Engineer: The target is an acyl-CoA thioesterase, with this sequence: MTAEAPTAPALSHGRLVPVTVHFDDLDALGLLHNARYPVMVERAWTELWAGHGVRFEGDWEAAGDACNAVRELTIGYEAPVTRPGAYAVHLWLDRLGTTGLTYGFRFCSADGATTYARGTRVLVRLDARTLRPAPWSEAFRTAGRALLRPAD

The starting minibinder is: DKIKIRIYADRPIEVEVDFNNVYEYYFSFSSGLTIEVYRRGDYYYVFVSYRGKTKRYKLPPDSEVDVEFS

Predicted complex (target, then binder):
Amino acid sequence: MTAEAPTAPALSHGRLVPVTVHFDDLDALGLLHNARYPVMVERAWTELWAGHGVRFEGDWEAAGDACNAVRELTIGYEAPVTRPGAYAVHLWLDRLGTTGLTYGFRFCSADGATTYARGTRVLVRLDARTLRPAPWSEAFRTAGRALLRPAD
Amino acid sequence: DKIKIRIYADRPIEVEVDFNNVYEYYFSFSSGLTIEVYRRGDYYYVFVSYRGKTKRYKLPPDSEVDVEFS
């Protein structure tokens, strides 16, 4: 049995999800437009949970925990992204409730060292038939607890 | 430098932002409320939009503003 060398810096919490900034994601000023950050964050979140079997595959009644809506977005921009290439989204949970959650995110360099933007999103799990709040599944809650940021 | 913004629309909402490392904040709520705050020079510019109305403020550092929508 061989030990694997680490390929990314250790995080105190959460996960890094790789993302790519393409040349055509940059605007006429050579910058990643502010509106692109939330989209890339949502895609990273979706990819993380797809690895836990949470995905929408065309049938909302079968979507389970993937059936949710965004209630709030907060984002603070710290430094511009000016080059295409490999980046990451650092994701964690700040709060996991019965029908809602708040997750934190940090759009960062691929190794996690440089932060470009950070913020939070509030999600509400929905019943696909009624569109009213519904509890997250037990499986979802178990996986989510592993992503909770430790209290200070 | 901190800015506190209290918004009274469907319900009271308070946000507090710190511009230590950040040059712009954006907040979006499912009610349709959006808040944008950015620094230009020695002042902070606050744009609050709700149901098609936009209110704009120019604030010094470490200040507060109350925003009401009827």
């Amino acid at each position: 049995m061989t030990a694997e060398a680490p390929t990314a810096p250790a995080l105190s919490h959460g996960r890094l999800v790789p993302v790519t900034v393409h040349f055509d994601d940059l605007d006429a000023l050579g910058l990643l437009h502010n509106a692109r950050y939330p989209v890339m964050v949502e895609r990273a979140w979706t990819e993380l949970w797809a690895g836990h079997g949470v995905r929408f595959e065309g049938d909302w009644e079968a979507a389970g925990d993937a059936c949710n809506a965004v209630r709030e977005l907060t984002i603070g921009y710290e430094a511009p992204v000016t080059r295409p290439g490999a980046y990451a989204v650092h994701l964690w949970l700040d709060r996991l409730g019965t029908t809602g959650l708040t997750y934190g995110f940090r759009f960062c360099s691929a190794d996690g060292a440089t932060t470009y933007a950070r913020g939070t999103r509030v999600l509400v799990r929905l019943d696909a038939r009624t569109l009213r709040p519904a509890p997250w599944s037990e499986a979802f809650r178990t996986a989510g607890r592993a992503l909770l940021r430790p209290a200070d | 430098d901190k800015i506190k913004i209290r918004i009274y629309a469907d319900r009271p909402i308070e946000v507090e932002v710190d511009f230590n490392n950040v040059y712009e904040y954006y907040f979006s709520f499912s009610s349709g409320l959006t808040i944008e705050v950015y620094r230009r020079g020695d002042y902070y510019y606050v744009f609050v939009s709700y149901r098609g109305k936009t209110k704009r403020y120019k604030l010094p550092p470490d200040s507060e503003v109350d925003v009401e929508f009827s």

Analyst: All structures and binding effects here are inferred by computation, not measured.

Engineer: How does the first trial, Glu24→Ala/Phe29→Tyr in the binder, alter recognition of the target?

Analyst: Predicted recognition improves, so this becomes the template, the design that further mutations build on. Both positions lie in the binder's third strand, which pairs backbone to backbone with a target strand. Ala24 gives up glutamate's hydrogen bond to target Asn34 but keeps the backbone bond and packing with target Tyr77. Tyr29 rests against target Glu72, as phenylalanine did. Alanine may spare the cost of partly burying a charge, though either mutation could be responsible.

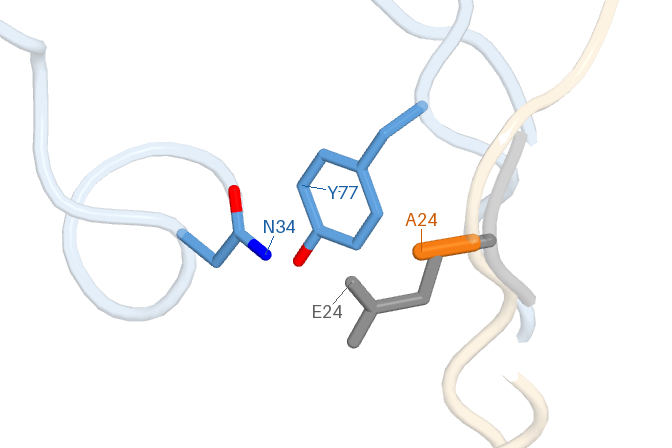
Binder Glu24→Ala beside target Asn34 and Tyr77, with the old side chain gray, the new one orange and target residues blue. The close-ups each come from a single predicted structure, whose polar contacts are dashed; some don't hold up in repeat predictions, and the text doesn't count them.

Engineer: Would Tyr25→Leu/Tyr29→Trp strengthen the binder's grip?

Analyst: No, the predicted grip is far weaker, and the template stays. Leu25 still meets target Gly76 and Trp29 still meets target Glu72, but binder Arg11 loses its salt bridge to that glutamate. The larger tryptophan may disturb that spot, or leucine may replace a flat ring poorly.

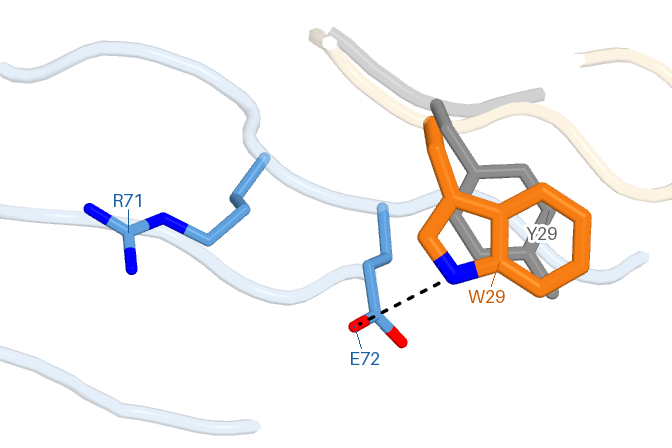
Binder Tyr29→Trp with target Arg71 and Glu72.

Engineer: Briefly, what is the binding consequence of Tyr23→Arg/Ser28→Leu?

Analyst: A predicted decline, so neither is kept. Both strand positions retain their backbone hydrogen bonds. However, Arg23 loses the ring's packing against target Tyr77, Glu78 and Ala79, and Leu28 loses serine's packing against target Leu73. A flexible, charged chain probably covers the first patch less well than a ring.

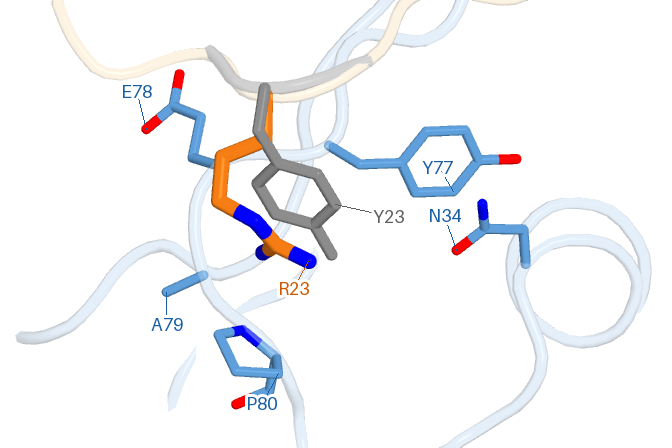
Binder Tyr23→Arg with target Asn34, Tyr77, Glu78, Ala79 and Pro80.

Engineer: How does Ile7→Val/Val22→Ile/Phe27→Lys change recognition?

Analyst: It improves in the prediction, and all three enter the template. Phe27 only lay against target Thr74. Lys27 keeps that contact, hydrogen-bonds to the threonine and forms a salt bridge with target Glu72, while binder Arg11 loses its own. An amine plausibly suits these polar neighbours better than a ring. In the loop before the strand, the longer Ile22 reaches target Tyr77 as well as Gly76, and binder Tyr25 moves from target Gly76 to Thr74. Position 7, in the first strand, makes no lasting target contact. The credit cannot be divided.

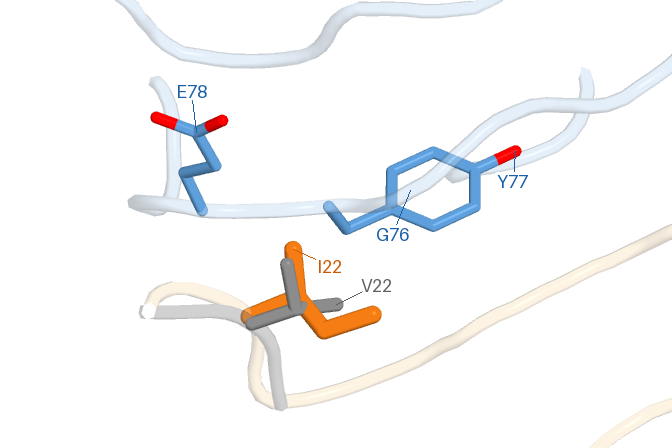
Binder Val22→Ile with target Gly76, Tyr77 and Glu78.

Engineer: Would Asn21→Ile/Ile22→Gln/Ser28→Ile tighten the hold?

Analyst: No, the modelled hold is much weaker, and the template stands. Loop residue Asn21 only grazed the target, whereas Ile21 lies against target Glu78. Gln22 loses target Tyr77, and Ile28 keeps its backbone bond. Binder Tyr26 leaves target Leu73 for Asn34 and Tyr77. The new contacts may not repay the hydrophobic packing lost at positions 22 and 26.

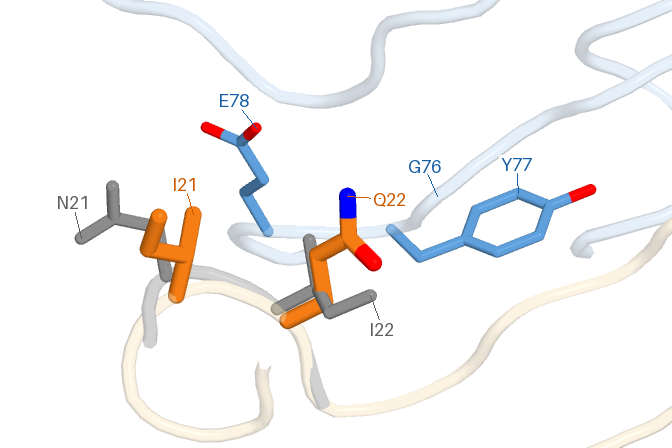
Binder Ile22→Gln and Asn21→Ile with target Gly76, Tyr77 and Glu78.

Engineer: In a word or two, what does Ile22→Val/Ala24→Glu do to binding?

Analyst: Predicted decline. Both mutations restore starting residues, and neither is kept. Glu24 regains its hydrogen bond to target Asn34, while the shorter Val22 no longer reaches target Tyr77. This supports isoleucine and alanine as a pair, and shows that an extra hydrogen bond need not improve a design.

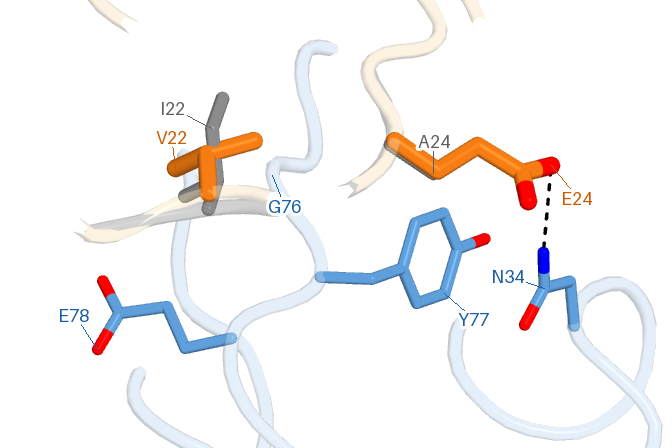
Binder Ala24→Glu and Ile22→Val with target Asn34, Gly76, Tyr77 and Glu78.

Engineer: What happens to recognition with Asn21→Tyr/Ala24→Met/Tyr25→Gln?

Analyst: It is predicted to worsen sharply, leaving the template as it is. Tyr21 gains contact with target Gly76, Glu78 and Arg118. But Met24 lies against target Gly76, without alanine's backbone bond to Tyr77, and Gln25 trades packing on target Thr74 for a backbone bond to Ile75. Binder Lys27 also loses its salt bridge. The strands appear to slip out of their earlier alignment, perhaps to accommodate bulk at 21 or 24.

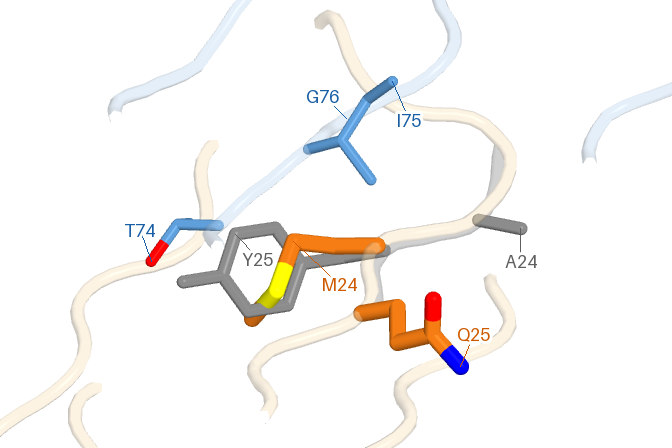
Binder Ala24→Met and Tyr25→Gln with target Thr74, Ile75 and Gly76, the old binder overlaid on the new pose.

Engineer: Would Tyr23→Ile/Lys27→His strengthen binding?

Analyst: No, computed binding is far weaker, so both are dropped. Ile23 keeps target Tyr77 but loses the loop that follows it, Glu78, Ala79 and Pro80. His27 makes a backbone bond to target Leu73 in place of lysine's contacts with Glu72 and Thr74, probably being too short and too weakly charged to replace it. The binder shifts, with Ile22 taking over Ala24's backbone bond to target Tyr77. Binder Arg11 regains its salt bridge, apparently to little avail.

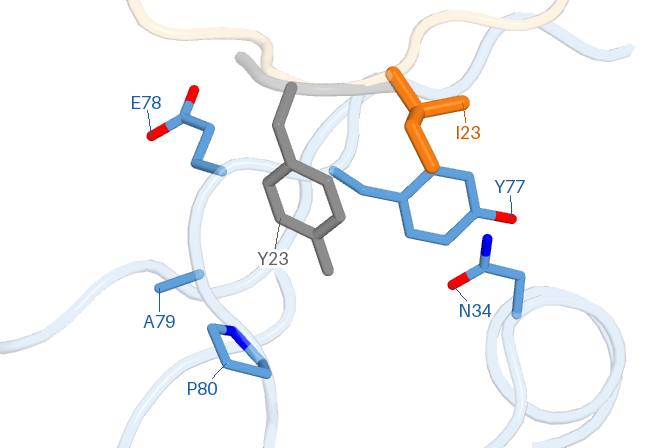
Binder Tyr23→Ile with target Asn34, Tyr77, Glu78, Ala79 and Pro80.

Engineer: Sum up the binding consequence of Tyr23→Met/Lys27→Pro.

Analyst: A steep predicted decline, and the template is retained. No reliable bound arrangement emerges, so there are no new contacts to interpret. The mutations remove the ring that covered the target's loop and the charge that paired with its Glu72. Proline also lacks a backbone NH and may distort the pairing strand.

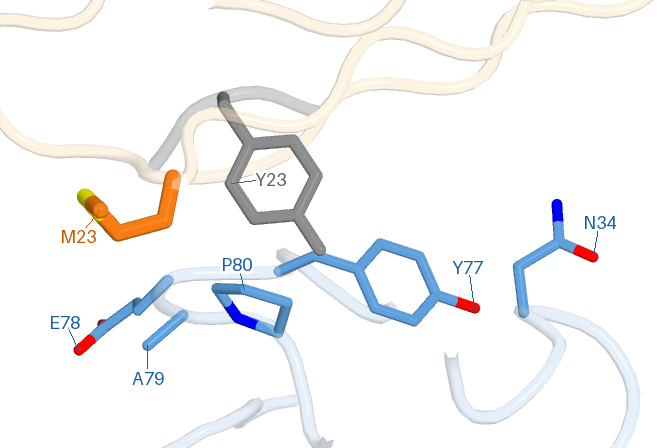
Binder Tyr23→Met with target Asn34, Tyr77, Glu78, Ala79 and Pro80.

Engineer: How does Tyr23→Asn/Tyr26→Ile affect recognition?

Analyst: Predicted recognition worsens, and neither carries forward. Asn23 keeps only its backbone bond to target Tyr77. In mid-strand, Ile26 keeps its backbone bond to target Ile75 and touches Tyr77, but loses tyrosine's packing against target Leu73 and Ile75. Binder Lys27 also loses its hydrogen bond to target Thr74. The strands still pair, so reduced side-chain coverage is a likely cause.

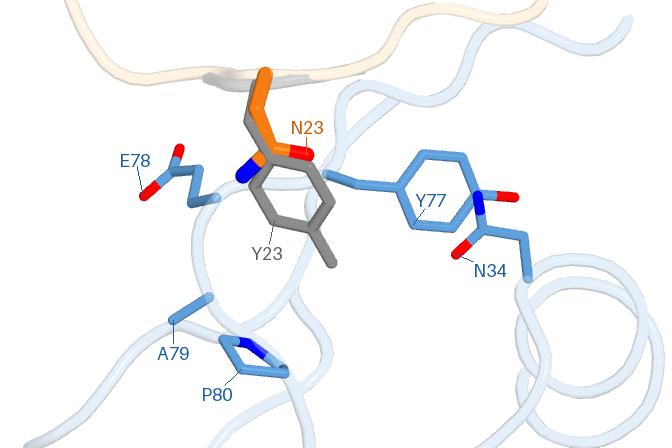
Binder Tyr23→Asn with target Asn34, Tyr77, Glu78, Ala79 and Pro80.

Engineer: Would Tyr25→Val/Tyr26→Lys/Ser30→Val give a firmer grip?

Analyst: No, the expected grip is much weaker, and the template remains. Val25 leaves target Thr74 and only brushes Ile75 and Gly76. Lys26 keeps its backbone bond but no longer packs against target Leu73 and Ile75, a hydrophobic pair that presumably offers a charge little. Binder Lys27 loses its salt bridge. Val30, just past the strand, preserves serine's contacts with target Arg71, so the lost rings are the likelier explanation.

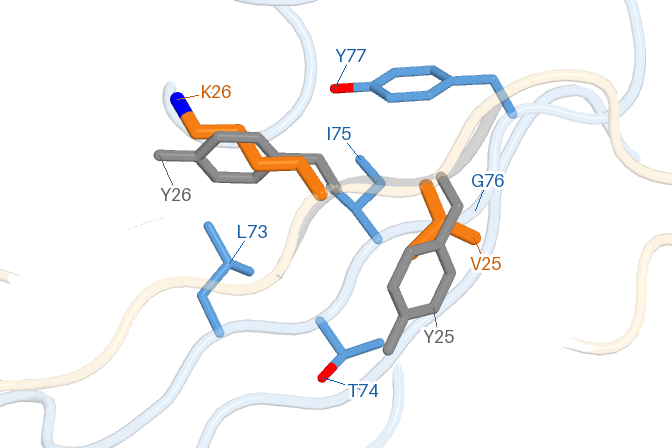
Binder Tyr26→Lys and Tyr25→Val with target Leu73, Thr74, Ile75, Gly76 and Tyr77.

Engineer: In short, what does Asn21→Lys/Ser30→Tyr mean for binding?

Analyst: A large predicted decline, so both are set aside. Lys21 touches target Gly76 and forms a salt bridge with Glu78, but also approaches the like charge of target Arg118. Tyr30 loses serine's backbone bond to target Arg71 and scarcely contacts it. The binder shifts, and its Tyr23 comes away from target Glu78 and Ala79. Larger residues at the two ends of the strand may unsettle the pairing.

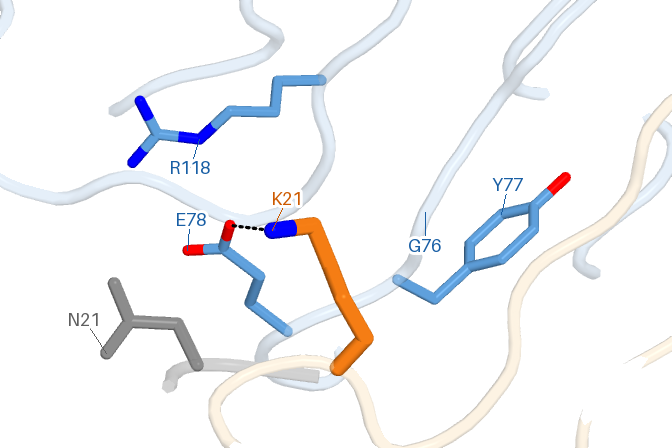
Binder Asn21→Lys with target Gly76, Tyr77, Glu78 and Arg118, the old binder overlaid on the new pose.

Engineer: How does recognition respond to Asn21→Tyr/Tyr26→Phe?

Analyst: It is far worse in the prediction, and the template holds. The binding position is too uncertain for contacts to explain why. Phe26 removes only a hydroxyl from the ring that lay against target Leu73 and Ile75, while Tyr21 adds bulk where asparagine hardly met the target. Earlier replacements of Asn21 also accompanied large declines, which makes Tyr21 a suspect without clearing Phe26.

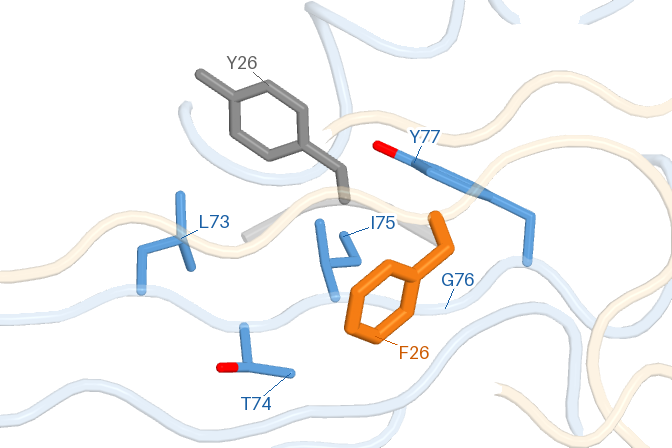
Binder Tyr26→Phe with target Leu73, Thr74, Ile75, Gly76 and Tyr77.

Engineer: Would Tyr25→Phe/Phe47→Gln strengthen the grip?

Analyst: Yes, predicted binding strengthens, and both join the template. Phe25 lies against target Thr74 just as tyrosine did, suggesting that the hydroxyl is dispensable. Position 47, in the fifth strand, has no persistent target contact with either residue. The contacts do not explain the gain or say which mutation provides it.

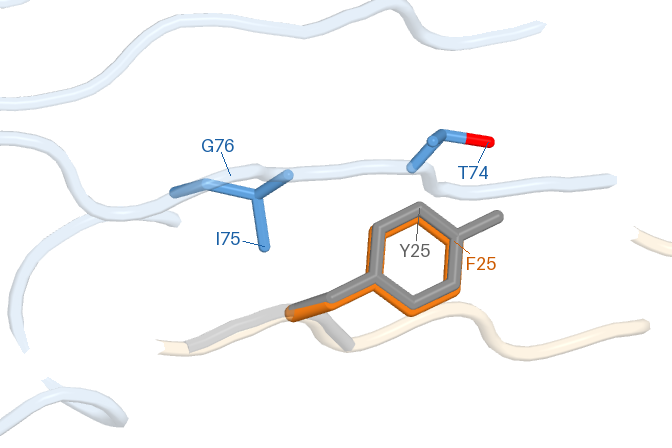
Binder Tyr25→Phe with target Thr74, Ile75 and Gly76.

Engineer: Give the binding consequence of Arg11→Lys/Ala24→Tyr/Ser28→Leu in brief.

Analyst: A computed decline, so none is adopted. Loop residue 11 loses its faint contact with target Glu72. Tyr24 keeps alanine's contacts with target Tyr77, Leu28 keeps its backbone bond to target Leu73, and binder Asn21 and Ile22 gain packing against target Glu78. That hardly accounts for the result, though it fits earlier hints that larger side chains at 24 and 28 are unhelpful.

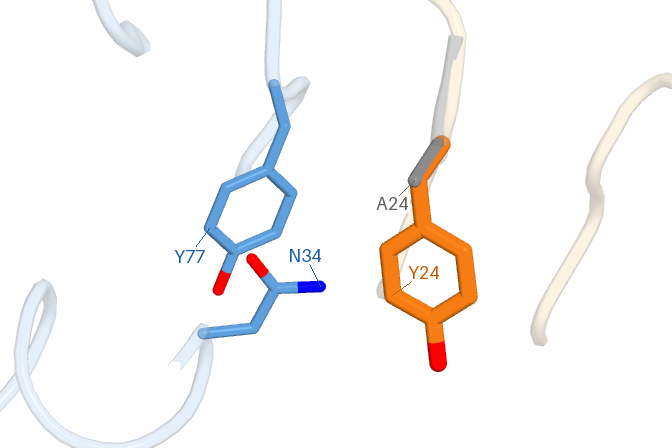
Binder Ala24→Tyr with target Asn34 and Tyr77.

Engineer: How does Glu36→Asn/Tyr50→Phe alter recognition?

Analyst: Predicted recognition is essentially unchanged, and the template is kept. These positions lie in the fourth and fifth strands and make no sustained target contact before or after, which is probably why removing a charge and a hydroxyl matters so little.

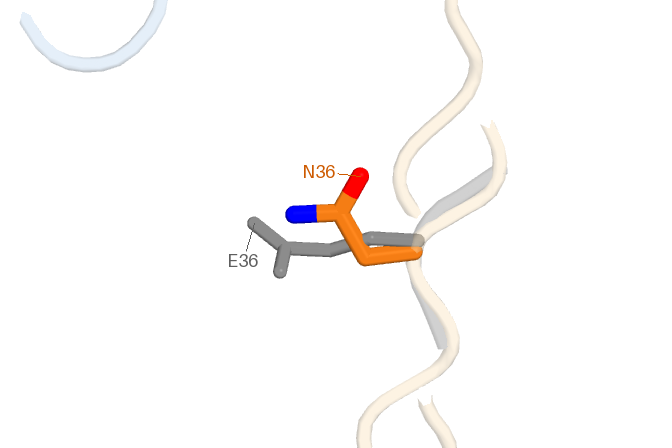
Binder Glu36→Asn, with no target residue near enough to draw.

Engineer: Which design is best overall?

Analyst: The template carrying Ile7→Val/Val22→Ile/Glu24→Ala/Tyr25→Phe/Phe27→Lys/Phe29→Tyr/Phe47→Gln. It is predicted to be far better than the start, with a confidently modelled interface. Its sequence is: DKIKIRVYADRPIEVEVDFNNIYAFYKSYSSGLTIEVYRRGDYYYVQVSYRGKTKRYKLPPDSEVDVEFS

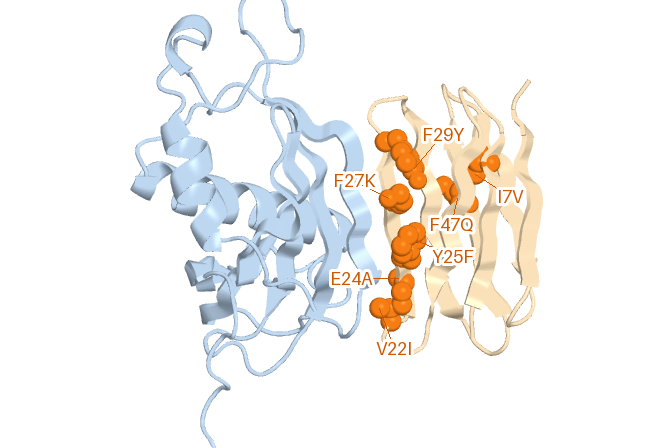
The final complex, with the target pale blue, the binder pale orange and side chains that differ from the start as orange spheres.

Engineer: What does this target want from a binder?

Analyst: The predictions favor a strand that pairs with the target's backbone at Arg71, Leu73, Ile75 and Tyr77, with binder positions 22 to 30 carrying the interface. Because mutations came in groups, each individual preference is an inference.

They favor binder Tyr23 across target Tyr77 and the following loop, Tyr26 against target Leu73 and Ile75, and a ring at 25, best as phenylalanine, against target Thr74. Binder Lys27 suits target Glu72 and Thr74, with Tyr29 also resting on Glu72. Hydrophobic Ile22 reaches target Gly76 and Tyr77, while binder positions 24, 28 and 30 do well with small residues: alanine, serine and serine.

They disfavor replacing the rings at 23, 25 or 26 with non-aromatic side chains, enlarging Asn21, adding bulk at the small positions, and putting proline in the pairing strand. A new salt bridge or hydrogen bond is unlikely to pay if it costs strand alignment or existing packing.